# Designing an antibody Fv against a Rickettsia cation tolerance protein

The target is the periplasmic divalent cation tolerance protein from Rickettsia.

Target sequence: MKHSDTKNNLQEINESVSRSAVHTKIHEHPKIYKDNIENFLSSSSIKDYCLILTTTNDLQIAEKIASILLELNFAACIQMDNIKSYYRWNNKIIEDNEYRLIIKTKSYNYNAIEHKILEMHNYALPQIIKINIDYGYQQYLKWIDQNSK

Starting design, numbered sequentially along each chain: VH: DVQLQESGPSLVKPSQTLSLTCSVTGDSFTGGERSWIRKFPGNRLEYMGYVDHSGDTSYNPSLKSRISITRDTSKNQYYLDLNSVTTEDTATYYCANLGLGYWGQGTLVTVSA VL: DIVLTQSPATLSVTPGNSVSLSCRASQSVNVLLHWYQQKSHESPRLLIKAAKVRMSGIPSRFSGSGSGTDFTLSINSVETEDFGMYFCQQVFQEPTTFGGGTKLEIK

In silico complex, binder last:
């Protein structure tokens, strides 16, 4: 048994981005922007946004996980890339080609996403890892809010 | 809907090769692991082995010298060959995708003179 | 190979009552244990994977618990459709192995 070797209103954002005002505003007021970031990062107890990583060697499973999580509105965006993985399994070093999903969502969706991945994944012990987003482009983070549960 | 269907002979003579086919429908998977499992009289289940999306195989050591699992991705089929069978190989044979929990209906193969 | 011992071999129950089925592993399998149901003339049906994760479409009266060597499948308020064989499977170490089964039958 192998452990290796298993997404609006972008229109408002696009109109804002297609106008140079967003970039000009950031450049013109760096101190205000910095202070807002520090207030945003002050120790409120919960990180609001995260990436969730999972991998599988089966493209159709990767696509099904991405599709289902987006249909259930558990994630705003899911990116997929091809990776090469090296790991130890049954006292052997395994080299494997895998598909990695990068799931962009709100942090409190983690448990629901983990459960869904476990249901659909073809590995008995899949990688499911949460990485907190400390800060980011605020309009994009707001878009995650608007496009996930 | 995903369906797996076993096919092949229901009677095989001792010392011959048992050959079965698993046909997968309702799902065009070219990847993933495709397993064979058998259930003996008395309800004992034995995992036999798999072939994966790259064509790599893994076999139960108890069968390693006698078993071969292969696939034809263009037909969405995979195959079991078990050499040199004896009456102790009489069982219901299932094809399955164990990671996803999909099983065929099973086919009884009797090994008898 | 890791041996899975299921007990009892047969469990008789009146519908509406609750039951627990036991699976014990000869060595730790972490949480990497699955539960299957198999009714007469049917293929096995995956109920619970990784000790506790109920598969989609499985009624909430089924639940799994345990880790390491001792695992339990619980059926709260058994229904007539639940009678049949139940198997556990460890997926921690190759080769994957199955328990000998518990027959759940009407009392």
């Amino acid at each position: 048994m192998k452990h290796s070797d298993t997404k609006n209103n972008l229109q408002e954002i696009n109109e804002s981005v297609s106008r140079s005002a967003v970039h000009t505003k950031i450049h013109e007021h760096p101190k205000i922007y910095k202070d807002n970031i520090e207030n945003f990062l002050s120790s409120s107890s919960i990180k609001d946004y995260c990436l969730i990583l999972t991998t599988t060697n089966d493209l159709q499973i990767a696509e099904k996980i991405a599709s289902i999580l987006l249909e259930l509105n558990f994630a705003a965006c899911i990116q997929m890339d091809n990776i090469k993985s090296y790991y130890r399994w049954n006292n052997k070093i395994i080299e494997d080609n895998e598909y990695r999903l990068i799931i962009k969502t709100k942090s409190y969706n983690y448990n629901a996403i983990e459960h869904k991945i476990l249901e659909m994944h073809n590995y008995a012990l899949p990688q499911i890892i949460k990485i907190n987003i400390d800060y980011g482009y605020q309009q994009y983070l707001k878009w995650i809010d608007q496009n996930s549960k | 809907d995903v369906q797996l269907q076993e096919s092949g002979p229901s009677l095989v003579k001792p010392s011959q090769t048992l050959s079965l086919t698993c046909s997968v429908t309702g799902d065009s998977f070219t990847g993933g692991e495709r397993s064979w499992i058998r259930k003996f009289p008395g309800n004992r289940l034995e995992y036999m082995g798999y072939v994966d999306h790259s064509g790599d195989t893994s076999y139960n050591p108890s069968l390693k010298s006698r078993i071969s699992i292969t696939r034809d991705t263009s037909k969405n089929q995979y195959y079991l060959d078990l050499n040199s069978v004896t009456t102790e190989d009489t069982a219901t044979y299932y094809c399955a995708n164990l990671g996803l929990g999909y099983w065929g209906q099973g086919t009884l193969v009797t090994v008898s003179a | 190979d890791i041996v899975l011992t299921q007990s009892p071999a047969t469990l008789s129950v009146t519908p509406g009552n609750s039951v627990s089925l036991s699976c014990r592993a000869s060595q730790s399998v972490n949480v990497l244990l699955h539960w299957y149901q198999q009714k007469s003339h049917e293929s096995p049906r995956l109920l619970i994977k990784a000790a506790k994760v109920r598969m989609s479409g499985i009624p909430s009266r089924f639940s799994g618990s345990g880790s390491g060597t001792d695992f339990t499948l619980s059926i709260n308020s058994v229904e007539t459709e639940d009678f049949g064989m139940y198997f556990c499977q460890q997926v921690f170490q190759e080769p994957t192995t199955f328990g000998g089964g518990t027959k759940l039958e009407i009392k």

All structures here are modeled, so every effect on binding is a prediction, not a measurement.

## The heavy-chain loops and their light-chain neighbors

Q: What does heavy G31K + heavy G99L + light K49G do? The starting design has no reliable placement on the target, so its contacts are unknown.

A: It is expected to hurt, and the start remains the working design. The candidate cannot be placed reliably either, so contacts offer no explanation.

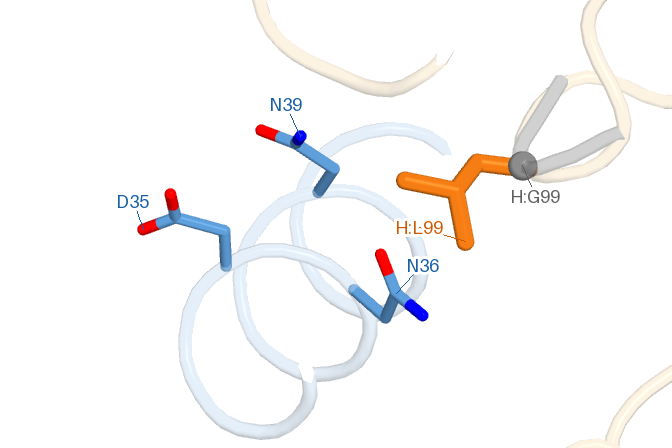
Heavy G99L near target D35, N36 and N39, with the old binder laid onto the new pose; close-ups show the old side chain gray, the new one orange and target residues blue. Throughout, dashed lines are the polar contacts of just the one model drawn; only those that persist from model to model count as bonds in the text.

Q: How does heavy S28A + heavy T30K + heavy L98T + light V91T fare?

A: This set is predicted to destabilize the complex and is dropped. Its binding position is uncertain, leaving the cause open.

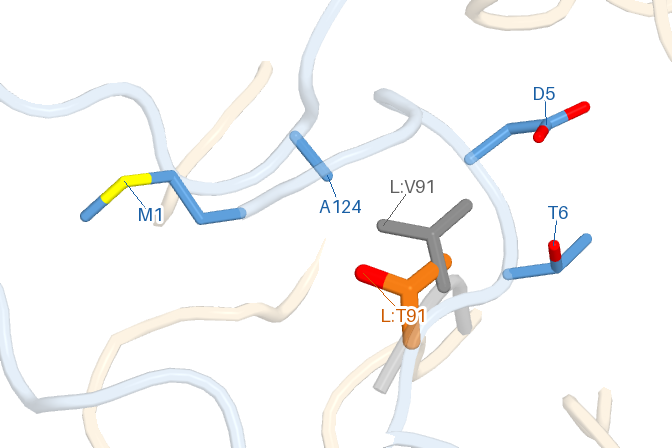
Light V91T with target M1, D5, T6 and A124.

Q: What about the polar substitutions heavy G31E + heavy H53N + heavy G99Q, one in each heavy loop?

A: They are expected to hurt and are not kept. Again there is no trustworthy interface to interpret.

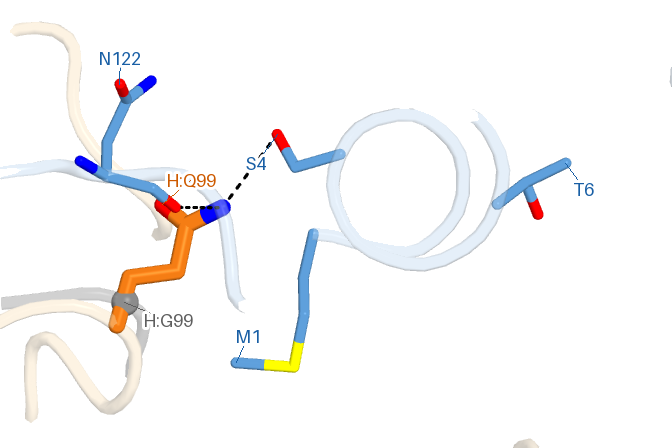
Heavy G99Q with target M1, S4, T6 and N122.

Q: What happens when light V91F alone puts an aromatic ring in CDR-L3?

A: The ring is predicted to destabilize the complex, so valine stays. Bulk may be unwelcome here, though the pose is too doubtful to show why.

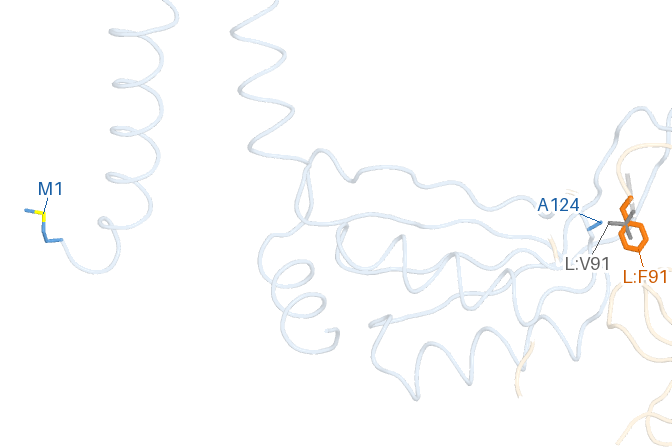
Light V91F with target M1 and A124.

Q: What comes of heavy S54R, which swaps a small CDR-H2 residue for a long, positive one?

A: It is expected to help and enters the working design. The binder now adopts a definable pose, yet the arginine makes no consistent target contact, so direct interactions do not explain the gain.

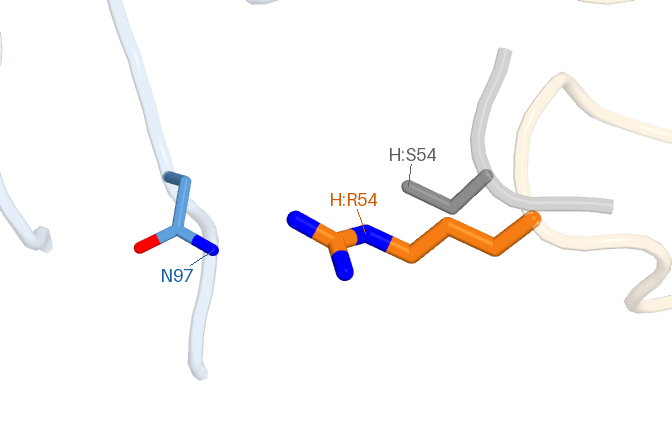
Heavy S54R near target N97.

## The target's 114–125 stretch and the 57–58 loop

Q: What does heavy G99D + light V53T + light V91T do? Heavy G99 grazes target H121 and N122, light V53 rests against target H115, L118 and E119, and light V91 meets target A124.

A: The candidate is predicted to destabilize the complex severely and is discarded. The pose becomes uncertain again. Polar threonines may suit the valines' packing sites poorly, or aspartate's charge may be costly to bury, but these effects cannot be separated.

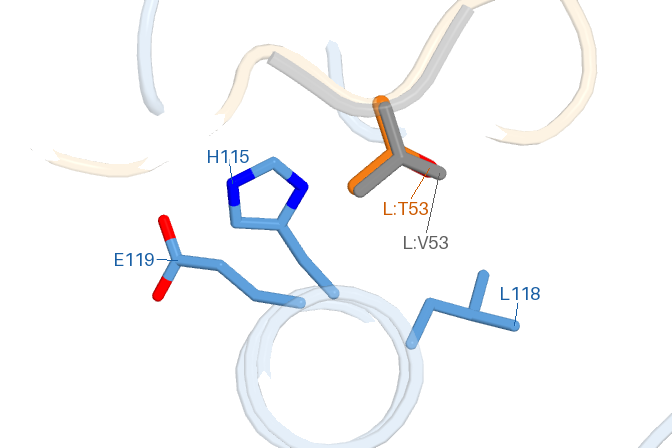
Light V53T with target H115, L118 and E119.

Q: And heavy G99N alone, at that same CDR-H3 glycine beside target H121 and N122?

A: Asparagine is predicted to stabilize the complex and is carried forward. It lies against target N122, Y123 and A124, although heavy S28 loses a hydrogen bond to target Q60. A modest, neutral side chain probably fills space that glycine leaves empty.

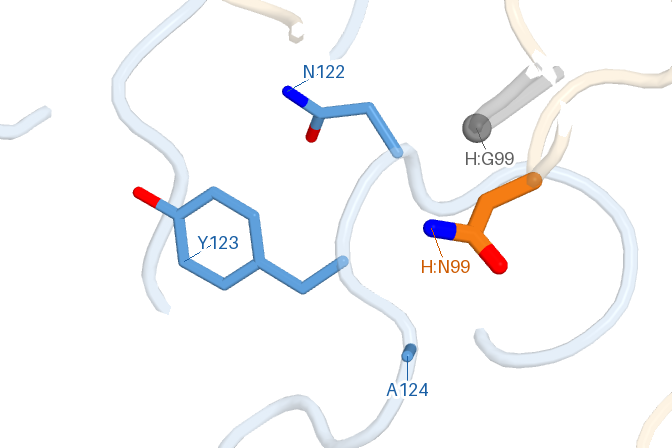
Heavy G99N with target N122, Y123 and A124.

Q: How does heavy G31S + heavy G32Q + light K52Y fare? Heavy G31 skims target N57, D58 and N122, heavy G32 hydrogen-bonds through its backbone to target N57, and light K52 just reaches target H115.

A: Together they are expected to help, and all are kept. Heavy S31 makes a backbone hydrogen bond to target N57 and sits against D58. Heavy Q32 hydrogen-bonds to target D58 and contacts N122, while light Y52 hydrogen-bonds to target E114 and leans on H115.

The pose shifts, bringing heavy R54 against target I94. Heavy H53 loses its bond to target N57, and heavy L100 leaves target I61. Neutral donors pairing with acidic groups plausibly outweigh these losses, though no substitution earns individual credit.

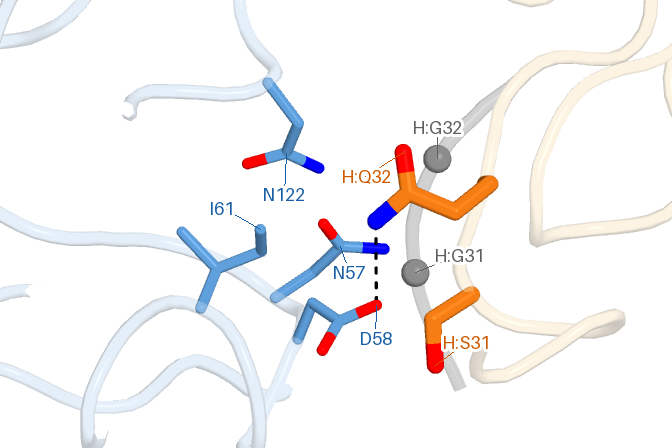
Heavy G31S + heavy G32Q with target N57, D58, I61 and N122.

Q: What follows from heavy S31N, which enlarges the serine beside target N57 and D58?

A: It is expected to hurt, so serine stays. The asparagine contacts and hydrogen-bonds with both residues, and other heavy-chain contacts form with target N57, Q60 and I61. However, packing is lost between heavy H53 and target D96, heavy R54 and target I94, and light M55 and target E119. The larger residue may improve its local fit at the expense of the wider interface.

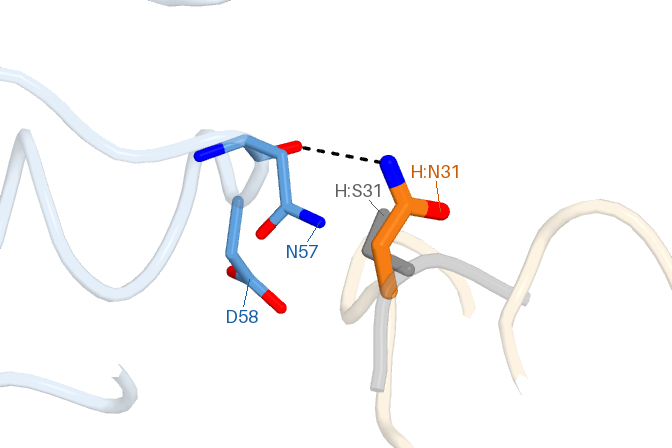
Heavy S31N with target N57 and D58, the old binder laid onto the new pose.

## CDR-H2 and the light-chain face

Q: What does heavy H53T + light L32F + light S56T do? Heavy H53 contacts target N57 and D96, hydrogen-bonding to the latter. Light L32 meets target L125, and the backbone of light S56 bonds to target E119.

A: The combination is predicted to destabilize the complex and is set aside. Light F32 still meets target L125 and light T56 adds a bond to target E119, but heavy T53 only brushes target N57. Packing against target I94, Y123 and E119 is also lost elsewhere. One possible cause is that threonine is too short to reach target D96.

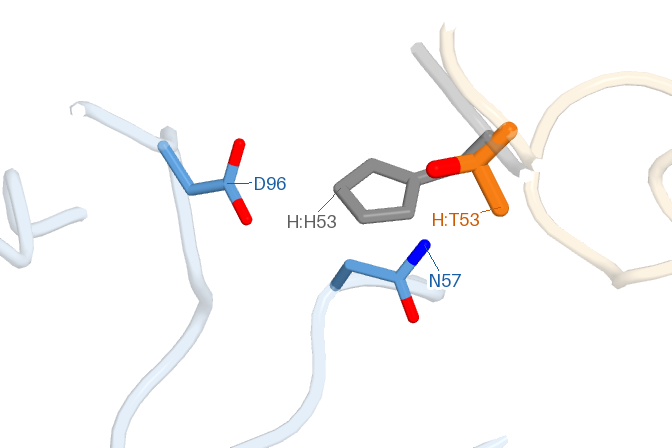
Heavy H53T with target N57 and D96.

Q: What about heavy D27H + heavy H53Y + light L32F + light V53R? Heavy D27 grazes target Q60, heavy H53 spans target N57 and D96, light L32 meets target L125, and light V53 lies against target H115, L118 and E119.

A: This is expected to hurt badly, and the working design stands. No dependable pose remains. Arginine may crowd the target helix where valine fits, though losing the heavy-chain histidine could matter too.

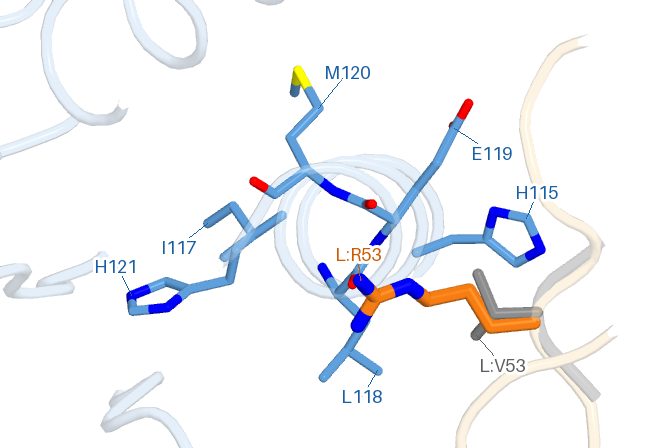
Light V53R near target H115, L118 and E119, with the candidate laid onto the earlier design's pose.

Q: What happens with light F92G, which removes a CDR-L3 ring that has no lasting target contact?

A: Predicted binding is essentially unchanged, and the substitution is not adopted here. Glycine makes no regular contact either, and light M55 slips off target E119. The ring seems dispensable.

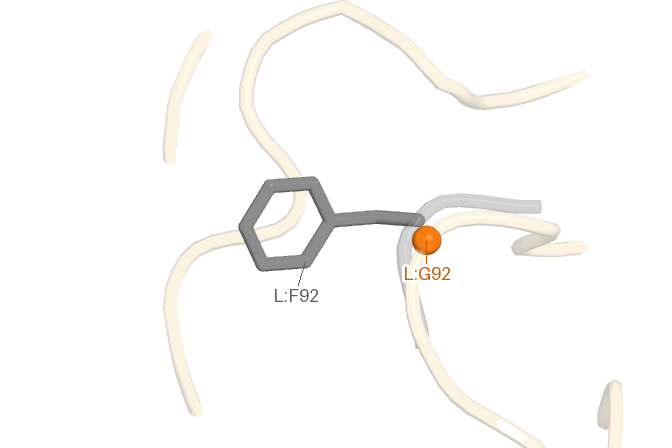
Light F92G, with no target residue close enough to draw.

Q: How does heavy D27N + light L32Y + light K49R + light S56K fare? Heavy D27 skims target Q60, light L32 contacts target L125, and light S56 bonds to target E119. Light K49, a framework residue, hydrogen-bonds to the target backbone at L118, E119 and H121.

A: It is predicted to destabilize the complex greatly and is rejected. Light R49 bonds to the target backbone at L118, H121 and Y123, while light K56 and heavy N27 have no consistent partner. Light Y32 stays against target L125, and heavy Q32 gains a bond to target N122. Losing the bonds to target E119 may be the main cost.

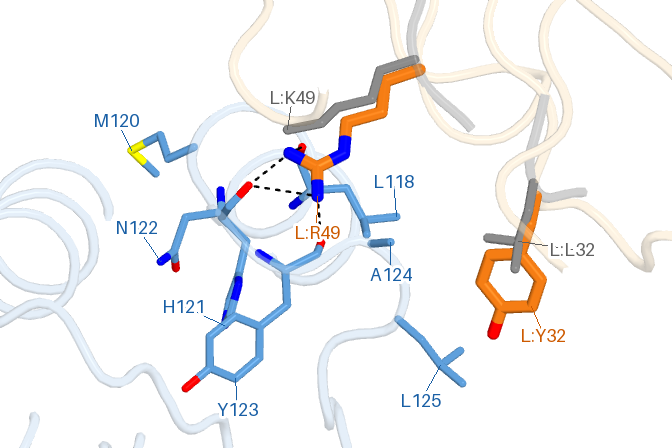
Light K49R + light L32Y near target L118, H121, Y123 and L125.

Q: What comes of heavy S31P + heavy R54K + light L32F + light V91N? Heavy S31 engages target N57 and D58, and the others rest against target I94, L125 and A124, respectively.

A: The set is expected neither to help nor to hurt appreciably, so it is left out. Heavy P31, heavy K54 and light F32 keep those partners, and the lysine adds a salt bridge to target D96 and a bond to the target E95 backbone. Bonds also form to target Q60 and N122. However, light N91 scarcely reaches target A124, and heavy H53 comes off target N57, so gains and losses may cancel.

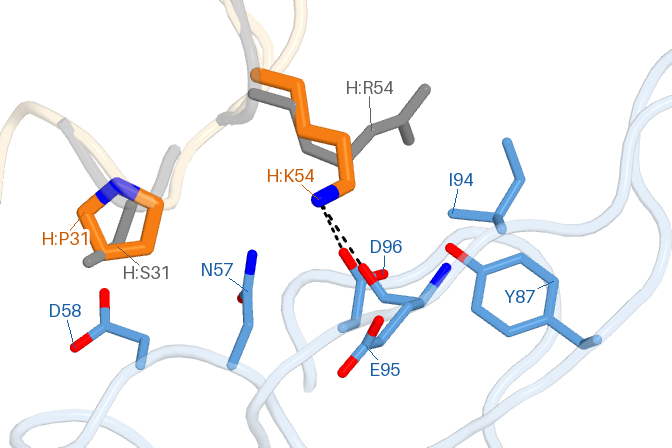
Heavy S31P + heavy R54K near target N57, D58, I94, E95 and D96.

## Loop positions outside the contact surface

Q: What does heavy T30A + heavy L98I + light V31T + light F92G do? None of the old residues touches the target consistently.

A: This candidate is predicted to stabilize the complex and becomes the working design. The new residues also lack regular target contacts, so the benefit may be indirect, perhaps through loop shape. Light F92G changes little alone, which suggests the others, or the combination, matter.

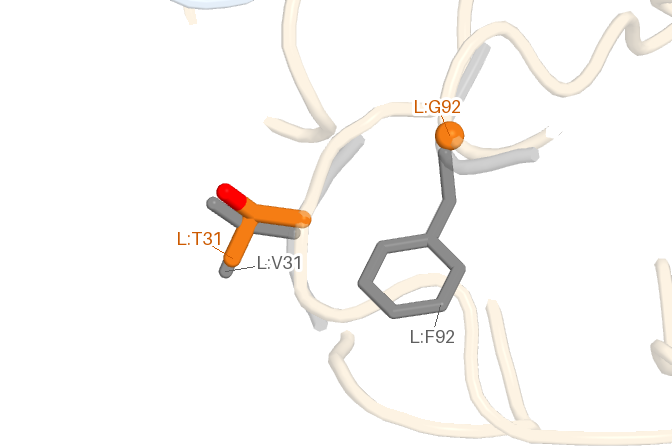
Light F92G + light V31T, with no target residue close enough to draw.

## The whole interface

The best design carries heavy T30A + G31S + G32Q + S54R + L98I + G99N and light V31T + K52Y + F92G. It is predicted to bind far better than the start, with a confidently modeled interface.

Final design: VH: DVQLQESGPSLVKPSQTLSLTCSVTGDSFASQERSWIRKFPGNRLEYMGYVDHRGDTSYNPSLKSRISITRDTSKNQYYLDLNSVTTEDTATYYCANINLGYWGQGTLVTVSA VL: DIVLTQSPATLSVTPGNSVSLSCRASQSVNTLLHWYQQKSHESPRLLIKAAYVRMSGIPSRFSGSGSGTDFTLSINSVETEDFGMYFCQQVGQEPTTFGGGTKLEIK

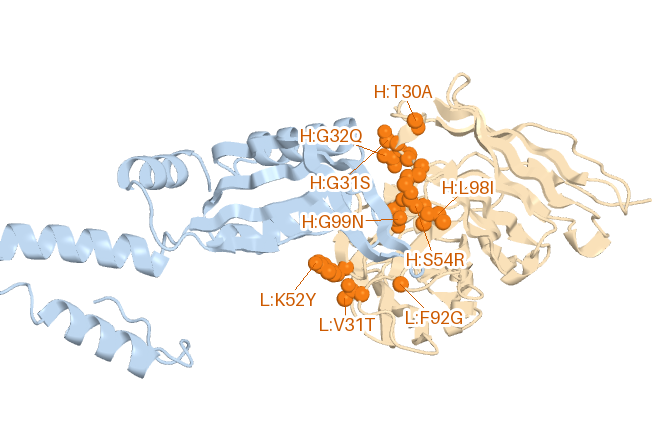
The final complex, with the target pale blue, the binder pale orange and side chains that differ from the start as orange spheres.

Along the target's 114–125 stretch, the predictions favor hydrogen bonding mixed with nonpolar packing. Light Y52 bonds to target E114, light K49 to the backbone of target L118 and H121, and the light S56 backbone to target E119. Aliphatic light V53, V91 and L32 cover the target helix, A124 and L125, respectively. Heavy N99, supported by its own single substitution, offers a small neutral amide to the target N122 backbone, while heavy L100 rests against target I61 and N122.

Around target N57 and D58, they favor compact heavy S31 beside the longer donor heavy Q32, with the heavy S28 backbone bonding to target Q60. Heavy H53 supplies a polar ring for target D96, and heavy R54 a long basic side chain against target I94.

The predictions argue most directly against asparagine at heavy 31 and phenylalanine at light 91. More tentatively, since these come in groups, they disfavor polar or charged residues at light 53, an acid at heavy 99, and replacing heavy H53, light K49 or light S56. Extra hydrogen bonds do not assure better predicted binding when packing is lost elsewhere.